User: The target is bacterial desulfoferrodoxin.

Target sequence: MTCCGQHMTELVPGSVDASHEKHVPVIKVEGDKAIVHIGSVDHPMLAEHYIEWVYLQSEDGGQRKCLQPGGAPEAVFALGGAKVVAAYAYCNLHGLWKANA

Starting minibinder sequence: MEKIEKVALELVEKLKEKFGDVSYSVKRDNPNIINISIKVKDYTITISEMKPDGNVDYKYKNKYKIFIDHDGRIFQMDKDGVYEYEDIFEFIK

Computed backbone of the complex, before any changes:
């Protein structure tokens, strides 16, 4: 019996029908930072509807940052000299979304 | 060394025994957020500790999120504690 166990769940980008311009991440690289904003039109950041986290895929690995309601729909990542490959955003209502660098 | 980093190193050693070359990196970008990436074969495993960010809710205390990228396919799970990584070993082929 395990009350806390959890299996891997596959997340498929763009599988939920919703606004592309509010969900597809926008990636900007400025010096040694990647700025990922969700999306080209700001996504809501309300308790019932917000971007839960952003994941940056770089050539040396991944970084994930959780976002909170009330904050900006944006995450900033230190690259440490690595090249950005893609960014993902997860909406609590509309699932996973992806942009390639 | 933080607890999540010790767990990740143990995972790296077990992965090396089974699969060979494994790379590992740690990025800390907020005192409350640690990301550890492990690359093995065509998998990238990211382990994140989500500590409260001043939020009184504390709902993320001591939780780890495991995020696996396999050839562009994305999988995730939450783990309480560090000894529950057996599912990761079974997932990697």
């Amino acid at each position: 019996m395990t009350c806390c166990g959890q299996h891997m769940t596959e997340l498929v980008p763009g599988s939920v029908d919703a606004s592309h311009e509010k969900h597809v991440p926008v990636i900007k690289v400025e010096g040694d930072k990647a700025i990922v904003h969700i999306g080209s039109v700001d996504h809501p950041m309300l308790a019932e509807h917000y971007i839960e986290w952003v994941y940056l895929q770089s050539e040396d690995g991944g970084q994930r940052k959780c976002l909170q309601p009330g904050g900006a729909p944006e995450a900033v990542f230190a690259l440490g000299g690595a090249k950005v490959v893609a960014a993902y955003a997860y909406c609590n209502l509309h699932g996973l979304w992806k942009a390639n660098a | 060394m933080e607890k999540i980093e010790k767990v990740a190193l143990e995972l790296v050693e077990k992965l090396k025994e089974k699969f060979g070359d494994v790379s590992y990196s740690v990025k800390r970008d907020n005192p409350n957020i640690i990301n550890i990436s492990i690359k093995v074969k065509d998998y990238t495993i990211t382990i994140s500790e989500m500590k409260p960010d001043g939020n009184v809710d504390y709902k993320y205390k001591n939780k780890y999120k495991i995020f696996i990228d396999h050839d562009g396919r994305i999988f995730q799970m939450d783990k309480d504690g560090v000894y529950e990584y057996e599912d990761i070993f079974e997932f990697i082929k």

All structures and outcomes here are computed predictions, with no experiment to confirm them.

What does p.Gln76Trp do in the first round?

Expert: Binder Gln76, in strand 5, pairs backbone to backbone with target Thr9 and rests against Leu11. Predicted affinity holds steady, so the starting design stays. Tryptophan keeps both interactions and also leans on Thr9. The backbone pairing probably matters more here than side-chain size.

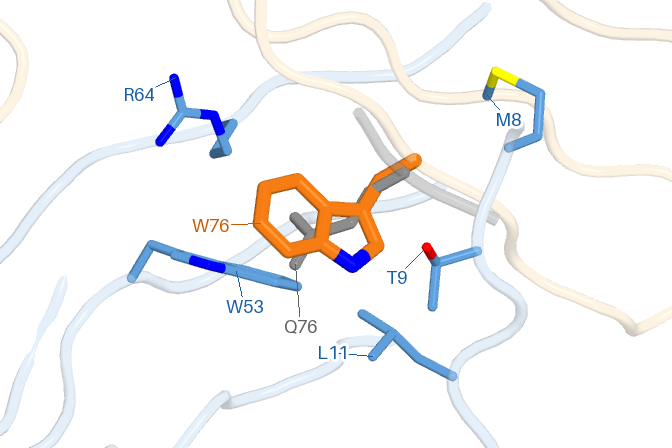
The p.Gln76Trp site, with the old side chain gray, the new one orange, and target Thr9, Leu11, Trp53 and Arg64 blue. Here and below, any dashes link polar atoms that lie close in one sampled model; only those that persist from model to model count as bonds in the text.

User: What about p.Lys39Leu?

Expert: In binder strand 2, Lys39 hydrogen-bonds to the backbone of target Glu59 and touches Asp60. The variant ranks about the same and is not kept. Leucine still meets Asp60, but its side chain cannot form the hydrogen bond, which suggests that bond is dispensable.

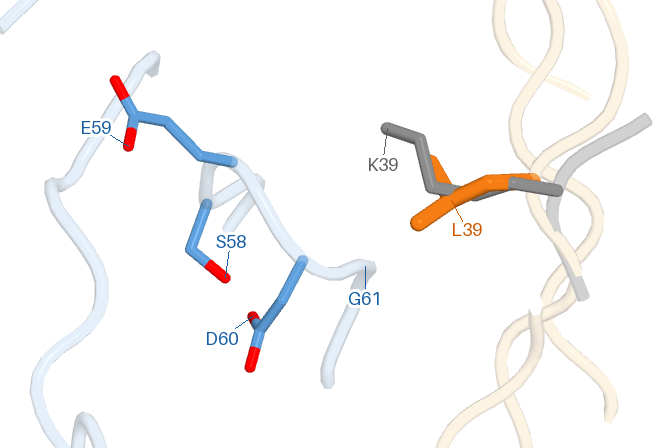
Substitution p.Lys39Leu beside target Glu59, Asp60 and Gly61.

User: And p.Arg73Lys?

Expert: Binder Arg73, in strand 5, forms a salt bridge with target Glu10. The two designs perform alike in silico, and arginine stays. Lysine only grazes Glu10, so a close charge pair seems to add little here.

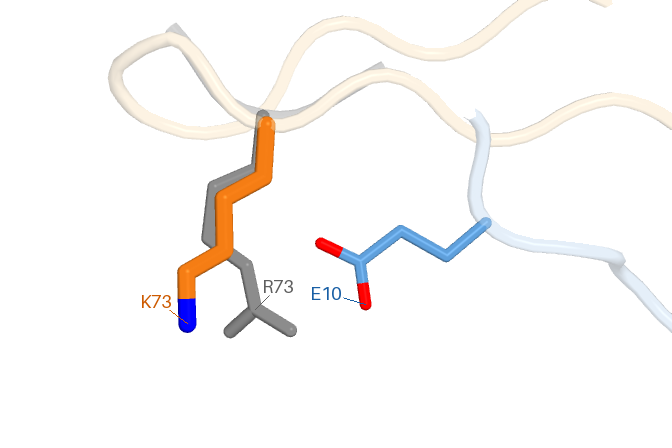
Substitution p.Arg73Lys with target Glu10.

User: What happens with p.Phe67Met?

Expert: Phe67, in binder strand 4, lies against target Trp53 and Arg64. Predicted affinity rises sharply, making this the best design so far. Methionine keeps those partners and also reaches target Tyr55.

The pose shifts too. Binder Ile33 meets target Cys66 and Gln68, while binder Lys27 leaves target Asp60, Gln63 and Leu79. A plausible reading is that a slimmer, nonaromatic side chain settles among the bulky residues of the target's sheet more easily than a rigid ring.

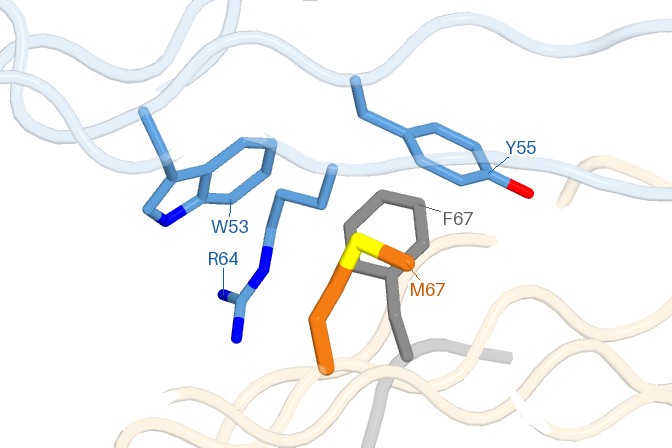
Substitution p.Phe67Met among target Trp53, Tyr55 and Arg64.

User: With Met67 carried forward, how does p.Met50Glu fare?

Expert: Binder Met50, in strand 3, touches target Cys66. The ranking hardly moves, so methionine remains. Glutamate keeps that contact and hydrogen-bonds to the Cys66 backbone. In a shifted pose, binder Lys27 regains its salt bridge to target Asp60, but binder Ile33 leaves target Cys66 and Gln68. The gains and losses may cancel.

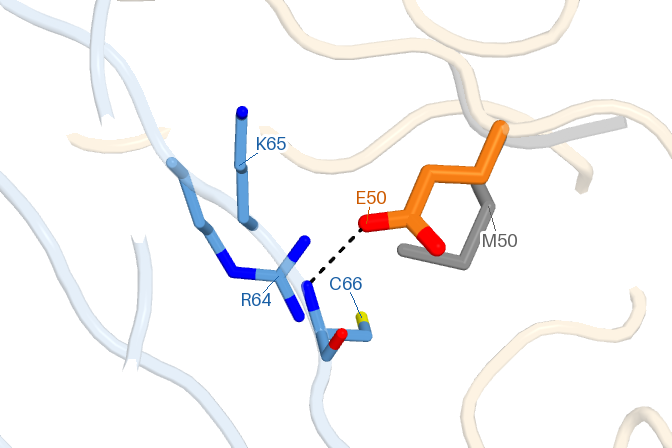
Substitution p.Met50Glu near target Arg64, Lys65 and Cys66, with the old binder overlaid on the new pose.

User: What does p.Thr44Ser change?

Expert: Thr44, in binder strand 3, sits against target Gly62. By the model, binding is about as likely as before, and the substitution is left out. Serine hydrogen-bonds to the Gly62 backbone, perhaps making up for the packing lost with threonine's methyl group.

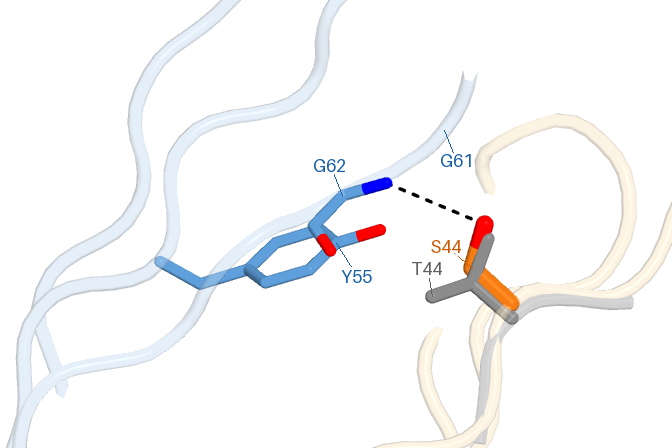
Substitution p.Thr44Ser near target Tyr55, Gly61 and Gly62.

User: And p.Met67Ile?

Expert: Binder Met67 nestles against target Trp53, Tyr55 and Arg64. Predicted affinity is essentially unchanged, and methionine stays. Isoleucine touches Trp53 and Arg64 but misses Tyr55. The earlier gain therefore probably comes from replacing the ring with an aliphatic side chain, more than from reaching Tyr55.

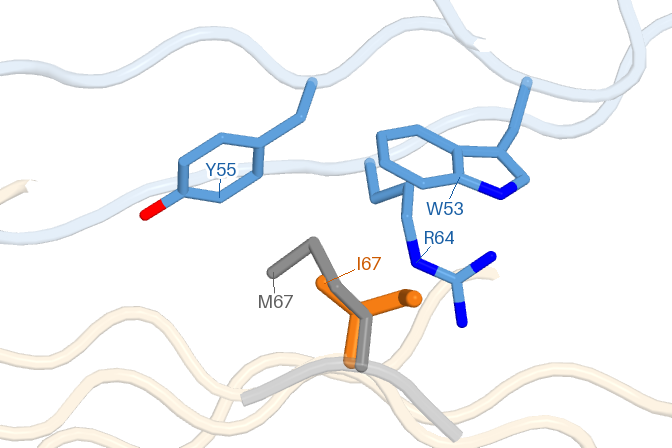
Substitution p.Met67Ile with target Trp53, Tyr55 and Arg64.

User: How does p.Lys39Arg compare?

Expert: In the current pose, binder Lys39 rests on target Gly61. The variant ties with the best design so far and is not adopted. Arginine keeps that contact, touches target Asp60 and bonds to its backbone, while binder Met50 loses target Cys66. This edge of the site appears to accept either long, basic side chain.

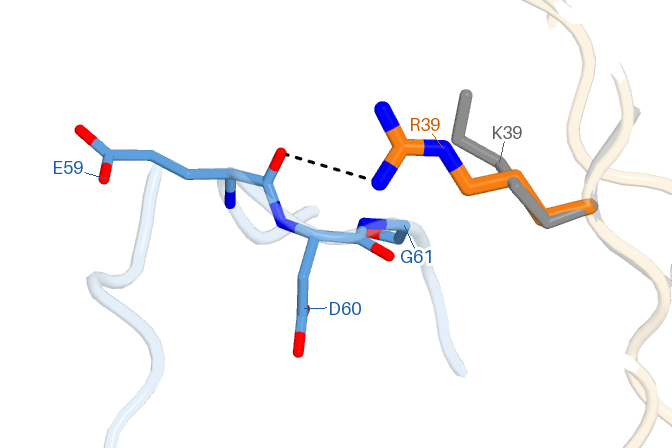
Substitution p.Lys39Arg beside target Glu59, Asp60 and Gly61.

User: What comes of p.Lys65Leu?

Expert: The binder's Lys65, in strand 4, forms a salt bridge with target Glu52, touches Trp53 and bonds through its backbone to Arg64. The variant ranks higher and becomes the best design so far.

Leucine trades those interactions for packing against target Arg64. The pose shifts, restoring the salt bridge from binder Lys27 to target Asp60 and bringing binder Lys27 and Asn35 against target Gln63. Leucine may suit the hydrocarbon stem of Arg64, and it removes a positive charge from beside that arginine.

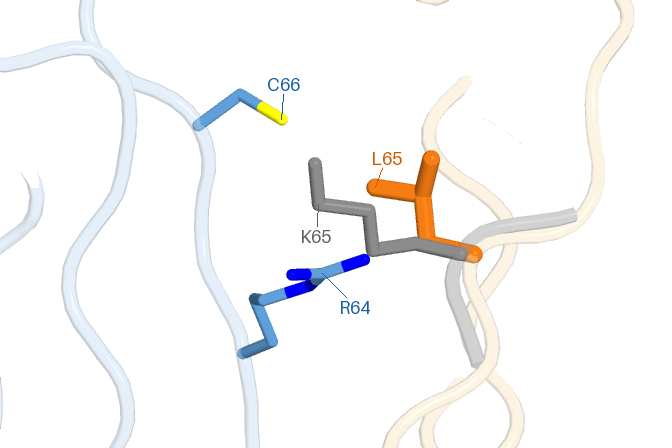
Substitution p.Lys65Leu near target Arg64 and Cys66, with the old binder overlaid on the new pose.

User: With Leu65 and Met67 in place, what does p.Asp87Ser do?

Expert: Asp87, in binder helix 2, contacts target Gln6. Predicted affinity falls, so aspartate stays. Serine merely brushes target Cys3, Gly5 and Gln6, and may be a poorer fit against this stretch near the target's N-terminus.

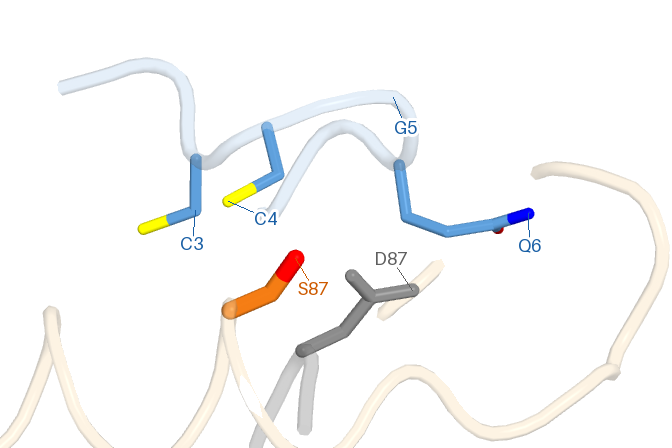
Substitution p.Asp87Ser by target Cys3, Cys4, Gly5 and Gln6.

User: What about p.Thr46Glu?

Expert: Binder Thr46, in strand 3, hydrogen-bonds to target Tyr55 and lies against it and Gly62. The result is level in silico, and threonine is retained. Glutamate leans on target Arg64 instead. The pose shifts, with binder Ile33 regaining target Cys66 and Gln68 as binder Lys27 loses target Asp60 and Gln63. The two arrangements seem comparably favorable.

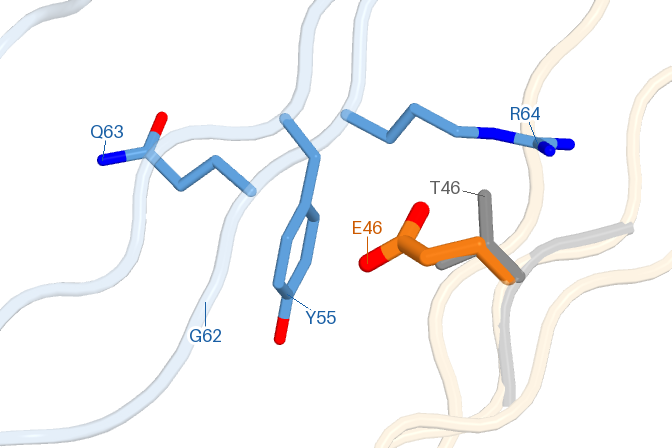
Substitution p.Thr46Glu near target Tyr55, Gly62 and Arg64, with the old binder overlaid on the new pose.

User: How does p.Met50Glu behave in this background?

Expert: Binder Met50 now spans target Arg64, Lys65 and Cys66. Again the rank is about the same, and methionine stays. Glutamate touches only Cys66 and bonds to its backbone, possibly offsetting the lost packing.

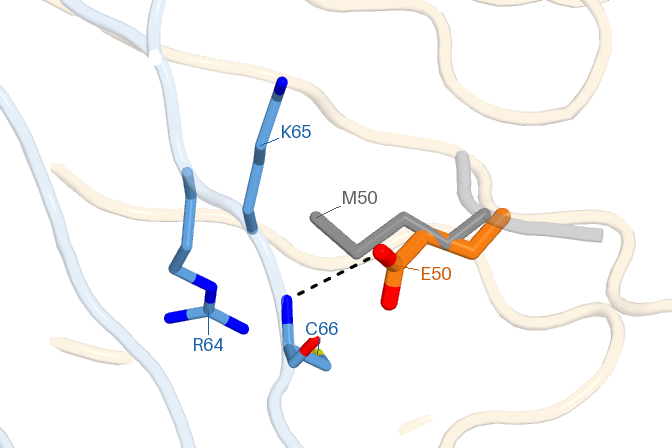
Substitution p.Met50Glu alongside target Arg64, Lys65 and Cys66.

User: And p.Glu90Asp?

Expert: Glu90, in binder helix 2, has no lasting contact with the target. Predicted affinity stays flat, and the substitution is dropped. Aspartate finds no steady partner either, which likely explains why shortening the side chain matters so little.

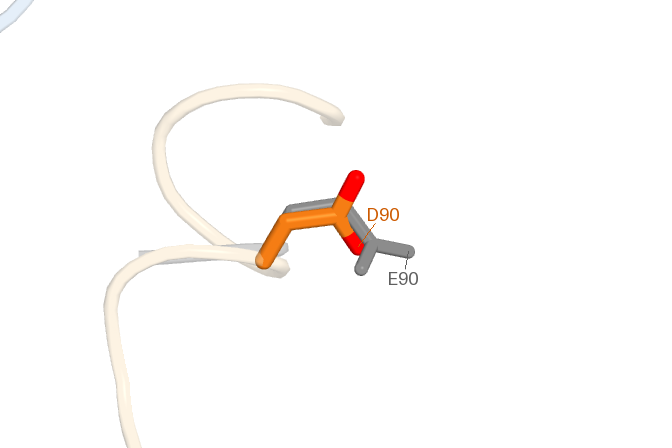
Substitution p.Glu90Asp, with no target residue near enough to show.

User: What does the round with p.Asp87Gln show?

Expert: This replaces binder Asp87, the neighbor of target Gln6. The variant underperforms in silico and is discarded. Glutamine only skims target Cys4 and Gln6. Since a smaller and a larger neutral residue both lose ground, aspartate's shape or charge may matter, although no salt bridge appears to account for a role of charge.

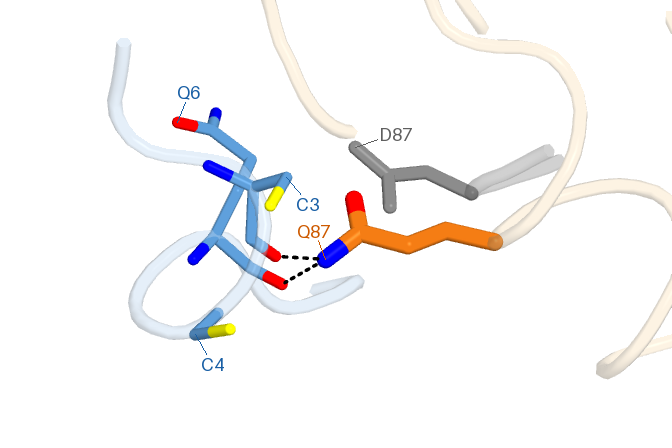
Substitution p.Asp87Gln by target Cys3, Cys4 and Gln6.

User: How about p.Asp29Ser?

Expert: Asp29, in binder strand 1, lies against the target's Lys65 and forms a salt bridge with it. The variant is less likely to bind, by the model, so Asp29 remains. Serine hydrogen-bonds to target Gln63 instead, and binder Thr46 loses its bond to target Tyr55. A neutral hydrogen bond apparently cannot replace this charge pair.

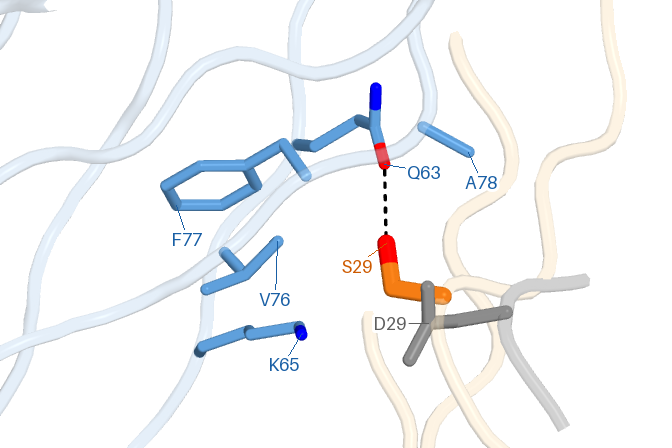
Substitution p.Asp29Ser near target Gln63, Lys65 and Val76.

User: What follows from p.Lys39Asn?

Expert: Here binder Lys39 hydrogen-bonds to the backbone of target Glu59. The design ranks lower, and lysine stays. Asparagine bonds to the backbone of target Asp60, while binder Met50 loses target Arg64. Given that leucine and arginine are tolerated in earlier backgrounds, the position may favor some hydrocarbon bulk, which short, polar asparagine lacks.

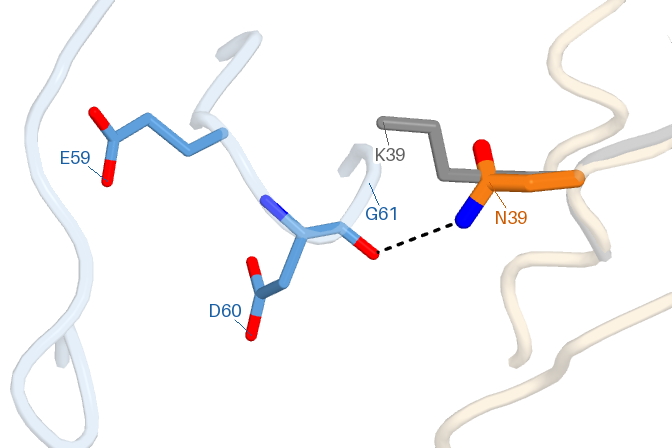
Substitution p.Lys39Asn beside target Glu59, Asp60 and Gly61.

User: And p.Gln76Glu?

Expert: Besides pairing with target Thr9 and touching Leu11, binder Gln76 now hydrogen-bonds to target Trp53 and Arg64. Predicted affinity falls, so glutamine is kept. Glutamate holds on to Thr9 and Leu11 and forms a salt bridge with Arg64, but loses the Trp53 bond. As uncharged tryptophan is tolerated in the starting design, the cost may lie in pulling a charge out of water, which a salt bridge does not always repay.

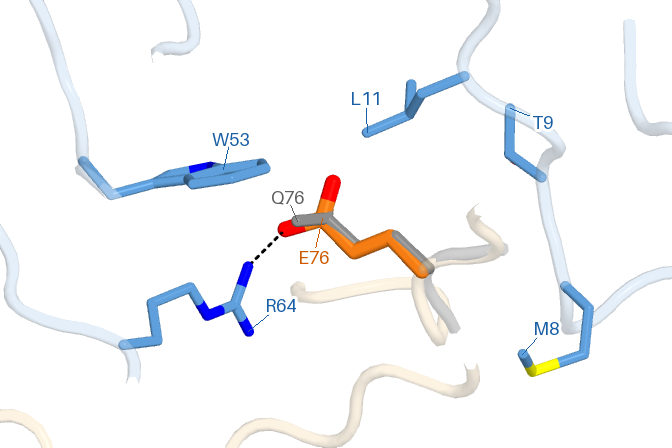
Substitution p.Gln76Glu among target Thr9, Leu11, Trp53 and Arg64.

User: What does p.Asn35Tyr do?

Expert: Asn35, in binder strand 2, touches target Gln63 and hydrogen-bonds to the backbone of Arg64. The variant ranks far lower and is rejected. Tyrosine spreads across target Gln63, Arg64 and Lys65 without that bond. Binder Thr46 also loses target Tyr55, and binder Met50 loses Arg64. The large ring probably crowds a closely fitted polar spot and disturbs its neighbors.

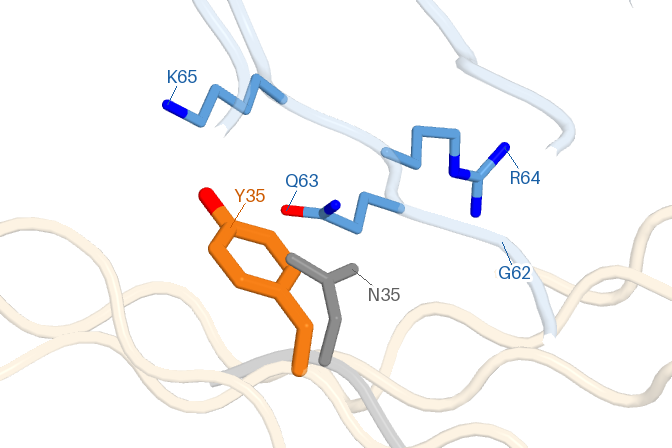
Substitution p.Asn35Tyr against target Gly62, Gln63, Arg64 and Lys65.

User: What about p.Lys59His?

Expert: Lys59, in a binder loop, rests on target Glu52 and forms a salt bridge with it. Predicted affinity falls steeply, so lysine stays. Histidine makes no lasting target contact, and neighboring binder Tyr60 loses its hydrogen bond to Glu52 and its contact with target Trp53. Shorter and mostly uncharged, histidine likely fails to hold this loop against the target.

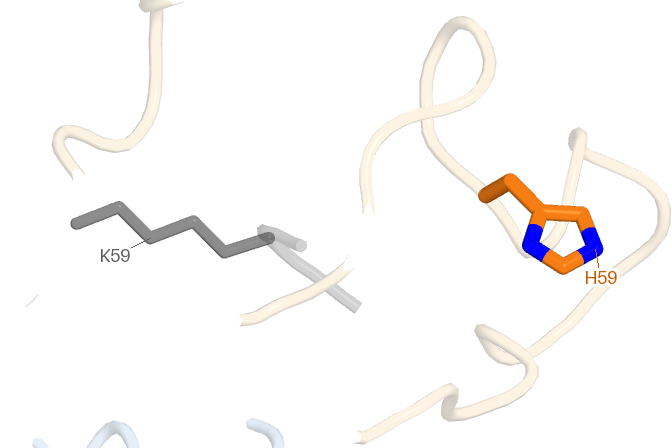
Substitution p.Lys59His, with the old binder overlaid on the new pose and no target residue near enough to show.

User: Which design comes out best overall?

Expert: The one carrying p.Phe67Met and p.Lys65Leu. It ranks far higher than the start, and its interface is predicted with confidence.

Final sequence: MEKIEKVALELVEKLKEKFGDVSYSVKRDNPNIINISIKVKDYTITISEMKPDGNVDYKYKNKYLIMIDHDGRIFQMDKDGVYEYEDIFEFIK

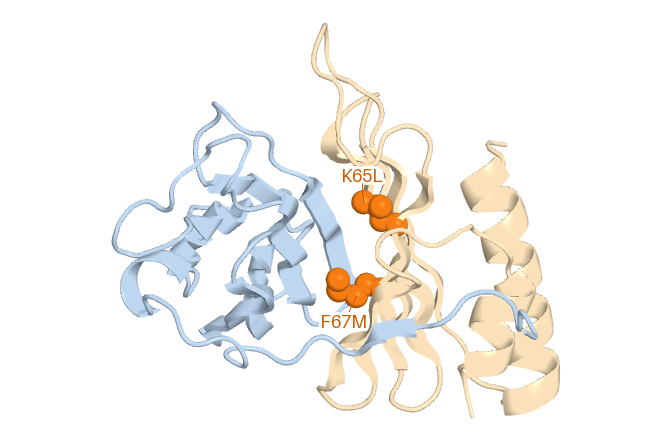
The whole final complex, with the target pale blue, the binder pale orange and side chains that differ from the start as orange spheres.

User: What does this target want from a binder?

Expert: The predictions favor aliphatic side chains against the target patch of Trp53, Tyr55 and Arg64: methionine or isoleucine over phenylalanine at binder position 67, and leucine over lysine at 65.

Around that patch, they favor specific polar partners. Binder Lys59 pairs with target Glu52, binder Asp29 with target Lys65, and the compact binder Asn35 with the backbone of target Arg64. Aspartate is preferred at binder position 87, near target Gln6. Binder Ile74 and Gln76 pair through their backbones with target Leu11 and Thr9, and an uncharged side chain seems best at 76.

Binder positions 44, 46, 50, 73 and 90 tolerate the substitutions tried, and 39 accepts lysine, arginine or leucine. The predictions argue against a bulky ring at 35, asparagine at 39, glutamate at 76, and giving up the charged residues at 29, 59 or 87. They also suggest judging a new contact by what it displaces, since an added hydrogen bond or salt bridge often brings no gain in predicted affinity.